# Reading a nanobody interface with a SnoaL-like protein

The starting design was a 124-residue nanobody, set with its CDR2 and CDR3 loops against a SnoaL-like domain-containing protein from Alphaproteobacteria. Every structure and outcome described here was computed, not measured in an experiment.

Target sequence: MSIRDDLQGLWNIYVAAYRTGDAAGCAALFAEDAELHSPYAPPARGRAAIEALHRVWTQDGGGADKQLTIVKASGSGDLAWSLAVYSEGEAAGEGTSLTVFERQAGGNWLIRMCSLNSSDPHTGG

Starting nanobody: DVQLVESGGGLVQPGGSLRLSCAASGFTFSLATMSWFRQAPGKEREFIGAIRAYNGRTYYAVSEKGRFTISRDNSKNTLYLQMNSLRPEDTAVYYCAARSSGFLSGSEERYPYWGQGTLVTVSS

Numbering runs sequentially along each chain, following no antibody scheme. In CDR2, Y54 lay against the target's P39–P42 loop, and N55 hydrogen-bonded to that loop's backbone. Binder R52 rested on target Y40 and hydrogen-bonded to target S118, while binder Y59 met target P121.

In CDR3, S100 touched target Q59, S101 target W57, and L104 target D120. Binder F103 sat among target Y40, W57, E88 and G93. Binder R110 formed a salt bridge with target D65 and a hydrogen bond to the backbone of target E88.

Each trial modified the baseline, meaning the best design up to that point.

## Trial 1: L31N/S100V/Y113E

Against the target, the L31N/S100V/Y113E variant was predicted to perform worse than the baseline. Binder L31 had grazed target P42, S100 had rested on target Q59, and Y113 had brushed target D60. A glutamate near that aspartate might be repelled, but the variant could not be placed reliably, and no single change could be blamed. It was dropped.

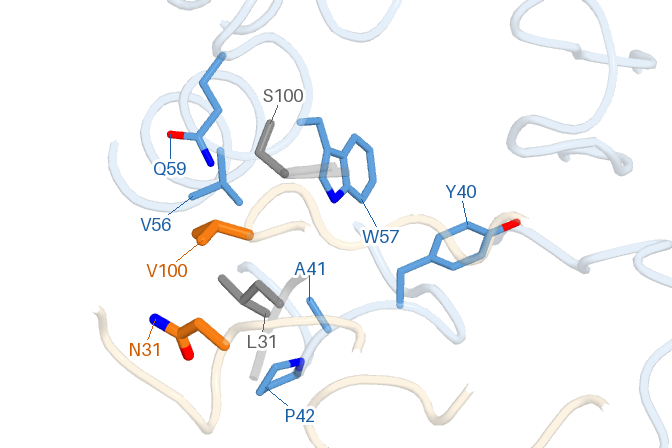
S100V and L31N near target P42, V56 and Q59, with old side chains in gray, new ones in orange and target residues in blue. Only one of the repeated predictions is pictured each time, with dashes for its possible hydrogen bonds; only those that persist from model to model count as bonds in the text.

## Trial 2: S100V

Predicted binding after S100V alone was essentially unchanged, so the baseline stood. Valine lay against target Q59 as serine had. Elsewhere, binder R57 gained a salt bridge to target D120, while N55 lost its bond to target P39 and F103 its contact with target G93.

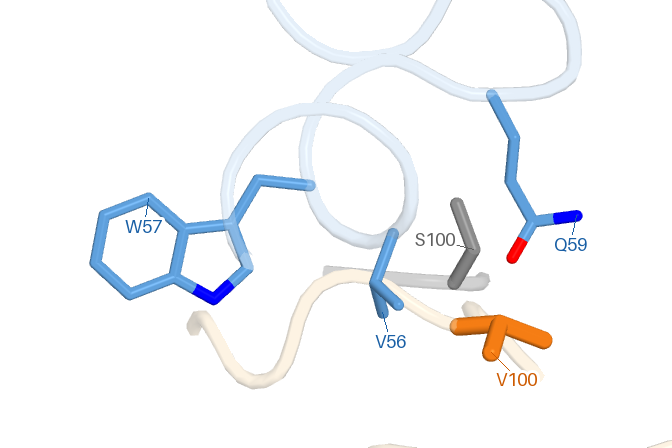
S100V beside target V56, W57 and Q59.

## Trial 3: G102P

Modelled with the target, the G102P variant was a far stronger binder and became the baseline. Glycine had only skimmed target Y40, whereas the proline ring pressed against target Y40 and W57. Binder S100 gained hydrogen bonds to target D60, and S101 to target E88, although S101 and F103 left target W57. Proline may have helped both by covering aromatic surface and by restricting the loop's shape.

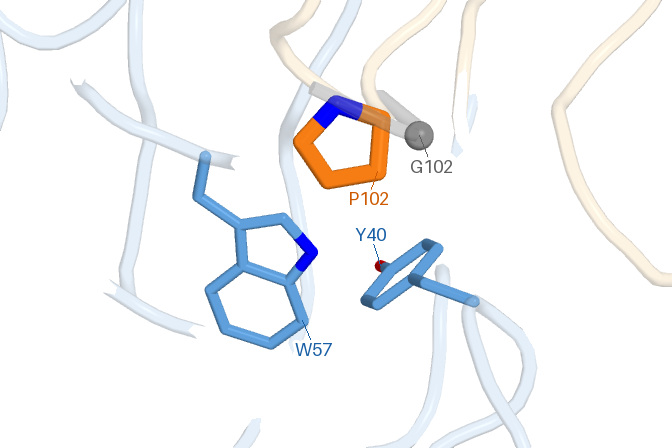
G102P beside target Y40 and W57.

## Trial 4: R57L/S100D/G106I

Following R57L/S100D/G106I, the nanobody was expected to bind far less tightly, and the changes were discarded. Binder R57 and G106 had lacked steady contacts, but S100 had hydrogen-bonded to target D60 and the backbone of target V56. Aspartate would bring like charges together there. That was only a plausible cause, since the changes came together and yielded no dependable structure.

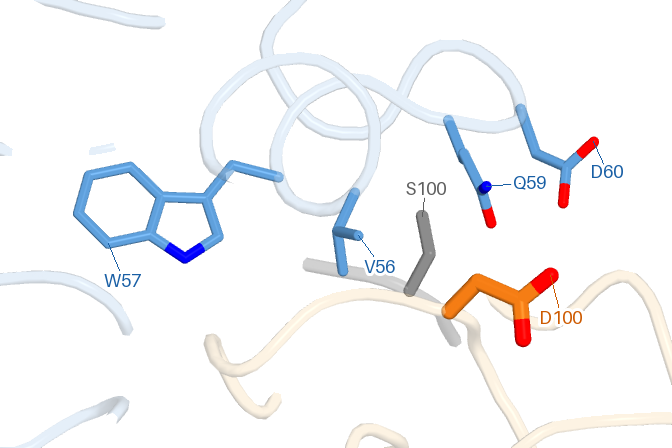
S100D beside target V56, Q59 and D60.

## Trial 5: Y54N

With Y54N, the nanobody ended up with about the same predicted binding, and tyrosine stayed. Its ring had spanned target P39 through P42. The smaller asparagine still met target Y40 and A41, and it hydrogen-bonded to the target P39 backbone in place of binder N55. The salt bridge to target D120 also passed from binder R52 to R57. These exchanges may have roughly cancelled.

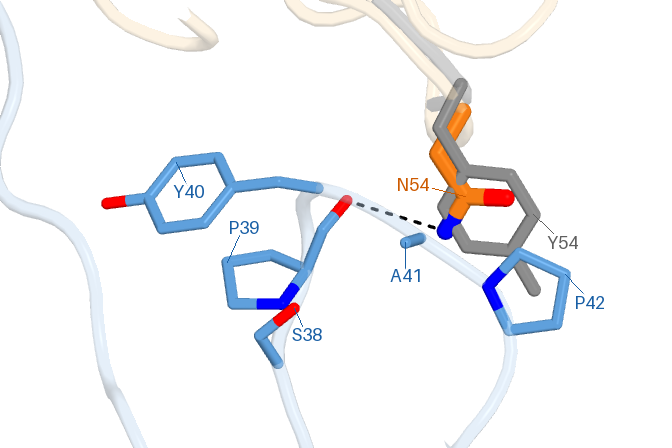
Y54N along target residues S38 to P42.

## Trial 6: A53P

Computed binding by the A53P variant surpassed that of the baseline, and the change was kept. Alanine had made no steady contact, and proline only grazed target P39 and Y40, so contacts explained little. An effect on the shape of CDR2 was possible.

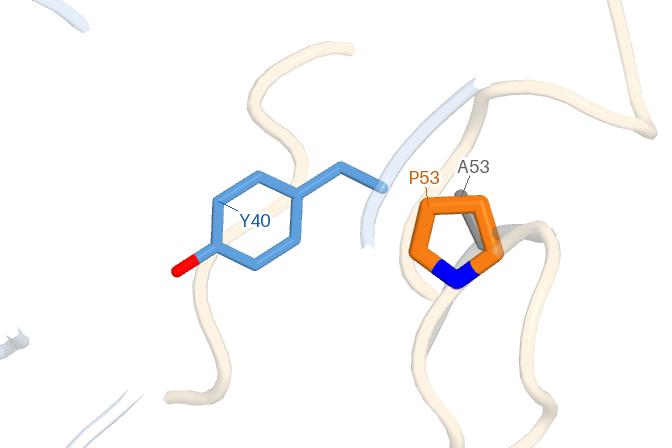
A53P near target Y40.

## Trial 7: S100A

The S100A variant performed worse than the baseline in the prediction and was set aside. Alanine preserved the contact with target Q59 but lost the hydrogen bonds to target D60 and the target V56 backbone. Because alanine is serine without its hydroxyl, the comparison suggested that this polar group mattered.

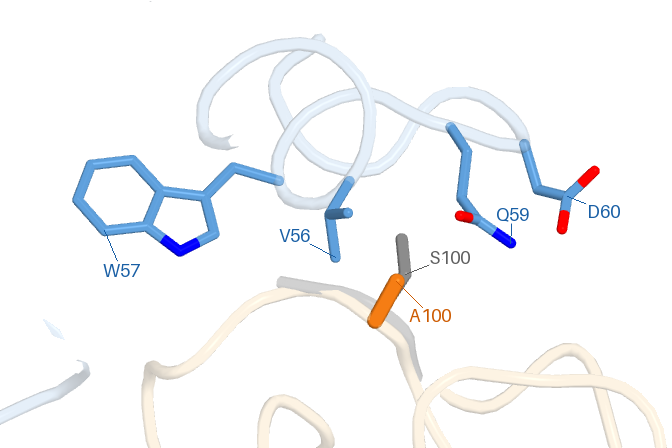
S100A beside target V56, Q59 and D60.

## Trial 8: S100L

Modelled binding after S100L was reduced, so serine remained. Leucine also touched target Q59 without the hydrogen bonds, and its extra bulk apparently did not compensate. Valine had probably been tolerated in trial 2 because serine was not yet making those bonds.

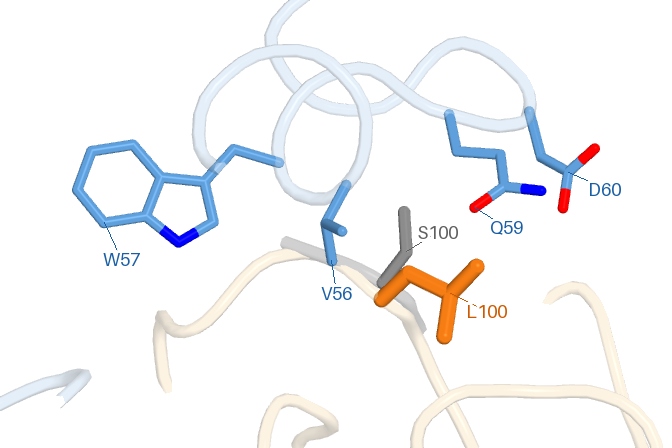
S100L beside target V56, Q59 and D60.

## Trial 9: Y59L

In the modelled complex, the Y59L variant seemed about as good a binder as the baseline, and it was not adopted. Tyrosine had covered target P121 and T123, while leucine kept only P121. Binder S100 added a hydrogen bond to the target D60 backbone. An aliphatic side chain appeared sufficient against the target's proline.

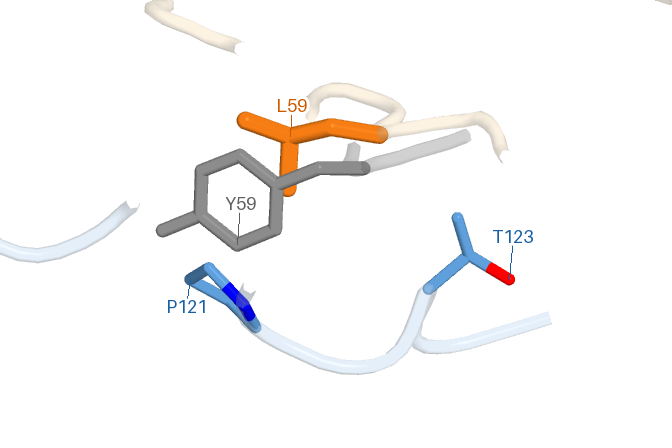
Y59L beside target P121 and T123.

## Trial 10: P53L/P102G/R110T

Following P53L/P102G/R110T, the nanobody was predicted to bind more tightly, and it became the baseline. Binder L53 had no steady partner, and G102 again merely brushed target Y40, while S101 and F103 returned to target W57. Threonine at 110 exchanged arginine's polar links to target D65 and E88 for packing against target A91 and A92, and binder S105 also settled on A92. Binder S101 lost its bond to target E88, and F103 left target Y86.

A short side chain may suit those small target alanines, but the gain could not be assigned to any one change.

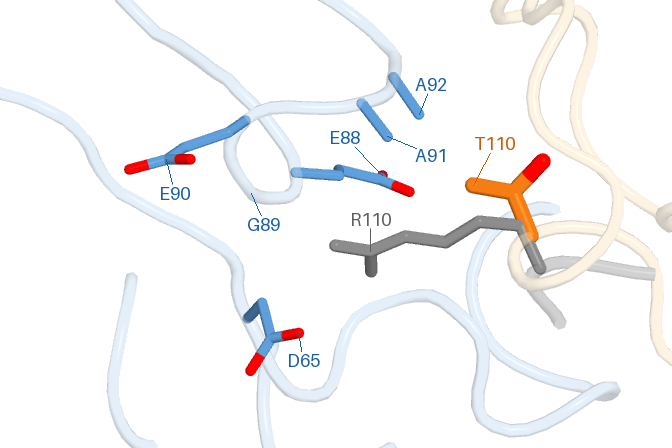
R110T with target D65, E88, A91 and A92.

## Trial 11: R52A/R99I/T110I

With R52A/R99I/T110I, predicted binding ended up far worse, and the baseline was retained. Binder R52 had engaged target Y40, S118 and D120, R99 had paired with target E88, and T110 had lain on target A91 and A92. No credible binding arrangement emerged. Losing the arginines' salt bridges to this acidic surface was a likely cause, although none of the changes was tested alone.

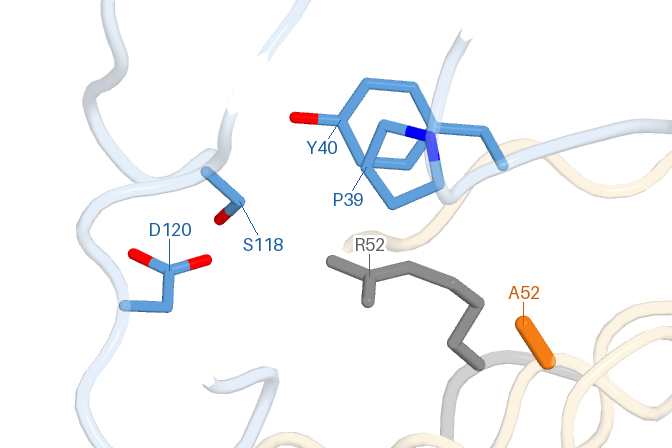
R52A among target P39, Y40, S118 and D120.

## Trial 12: S105W

Predicted binding by the S105W variant trailed far behind the baseline's, so serine stayed. It had hydrogen-bonded to the target A91 backbone and touched target A92. The tryptophan residue instead made a backbone-to-backbone hydrogen bond with target G93, and binder S100 lost its packing against target D60. The large indole may have shifted CDR3 away from a close fit.

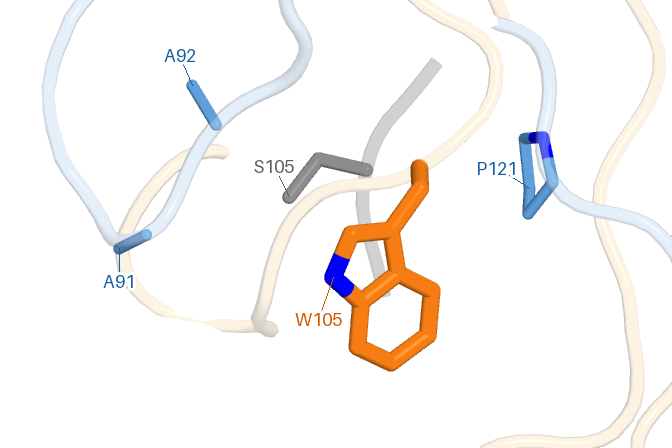
S105W near target A91, A92 and P121.

## Trial 13: G102P

On this baseline, the G102P variant was computed to perform worse and was not kept. Proline again lay against target Y40 and W57, where glycine had only skimmed Y40. However, binder S105 and T110 lost target A92, and S100 no longer packed against target D60. The change that helped greatly in trial 3 seemed to conflict with the loop arrangement adopted alongside L53 and T110.

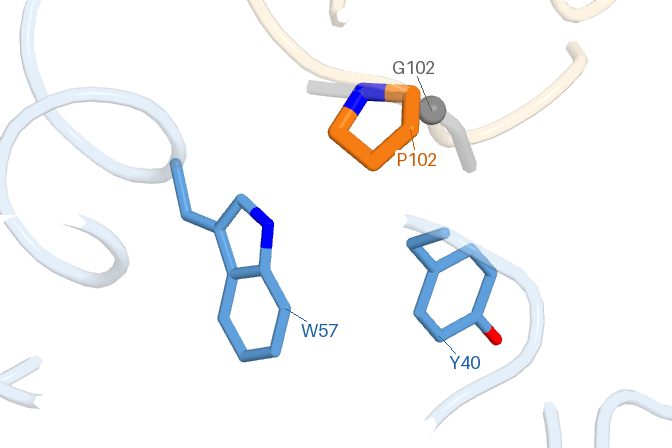
G102P next to target Y40 and W57.

## Trial 14: Y54G

Expected binding after Y54G was sharply reduced, and the change was rejected. Glycine removed the ring that had covered target P39 through P42, and the nanobody's position became uncertain. Since asparagine had been tolerated earlier, the likely problem was the absence of any side chain, perhaps compounded by a more flexible backbone.

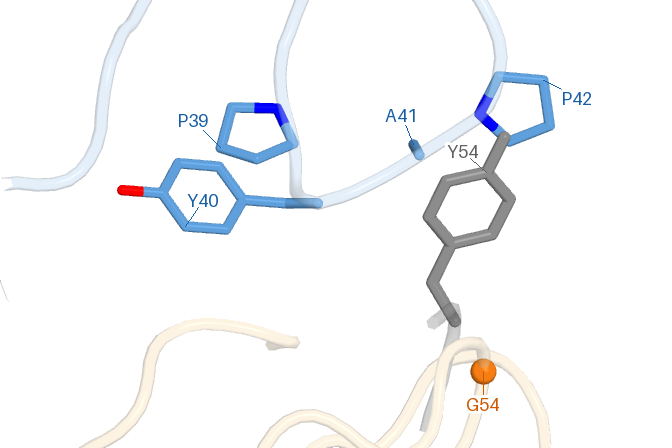
Y54G along target P39, Y40, A41 and P42.

## Trial 15: Y54L/Y59R/G102F

As modelled, the Y54L/Y59R/G102F variant was a far weaker binder, leaving the baseline in place. The changes replaced the ring on the target's P39–P42 loop, introduced charge beside target P121, and added bulk where glycine had brushed target Y40. Any of these might have hurt, and there was no trustworthy structure to distinguish them.

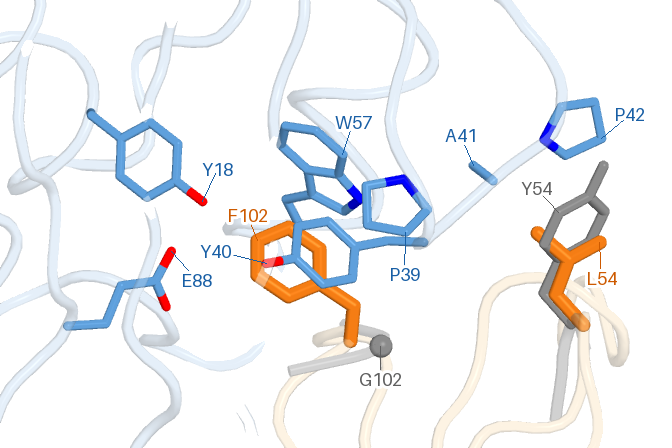
Y54L and G102F with target Y18, P39 to P42, W57 and E88.

## The best design

The best design came from trial 10. It differed from the start only by A53L/R110T, yet was predicted to bind far better, with a confidently modelled interface.

Final nanobody: DVQLVESGGGLVQPGGSLRLSCAASGFTFSLATMSWFRQAPGKEREFIGAIRLYNGRTYYAVSEKGRFTISRDNSKNTLYLQMNSLRPEDTAVYYCAARSSGFLSGSEETYPYWGQGTLVTVSS

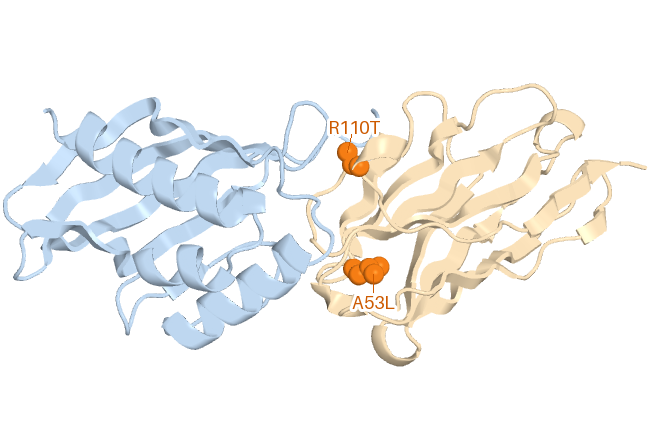
The whole final complex, with the target in pale blue, the binder in pale orange and side chains that differ from the start as orange spheres.

## What this target wants from a binder

The predictions favored packing around the target's Y40 and W57, flanked by polar contacts. Binder F103 and S101 supplied that packing from CDR3, while Y54 covered the target's P39–P42 loop. Position 54 tolerated asparagine but not glycine, and position 59 accepted tyrosine or leucine.

The favored design met acidic residues with arginines: binder R52 and R57 at target D120, and R99 at target E88. Small hydroxyl-bearing side chains suited CDR3, with S100 bonding to target V56 and D60, and S105 and T110 lying against target A91 and A92.

The predictions disfavored nonpolar replacements for a hydrogen-bonded S100, tryptophan at 105, and the combination that removed R52 and R99. At binder position 102 they preferred proline in the starting design but glycine once L53 and T110 were present, so a change is worth reassessing whenever its surroundings change.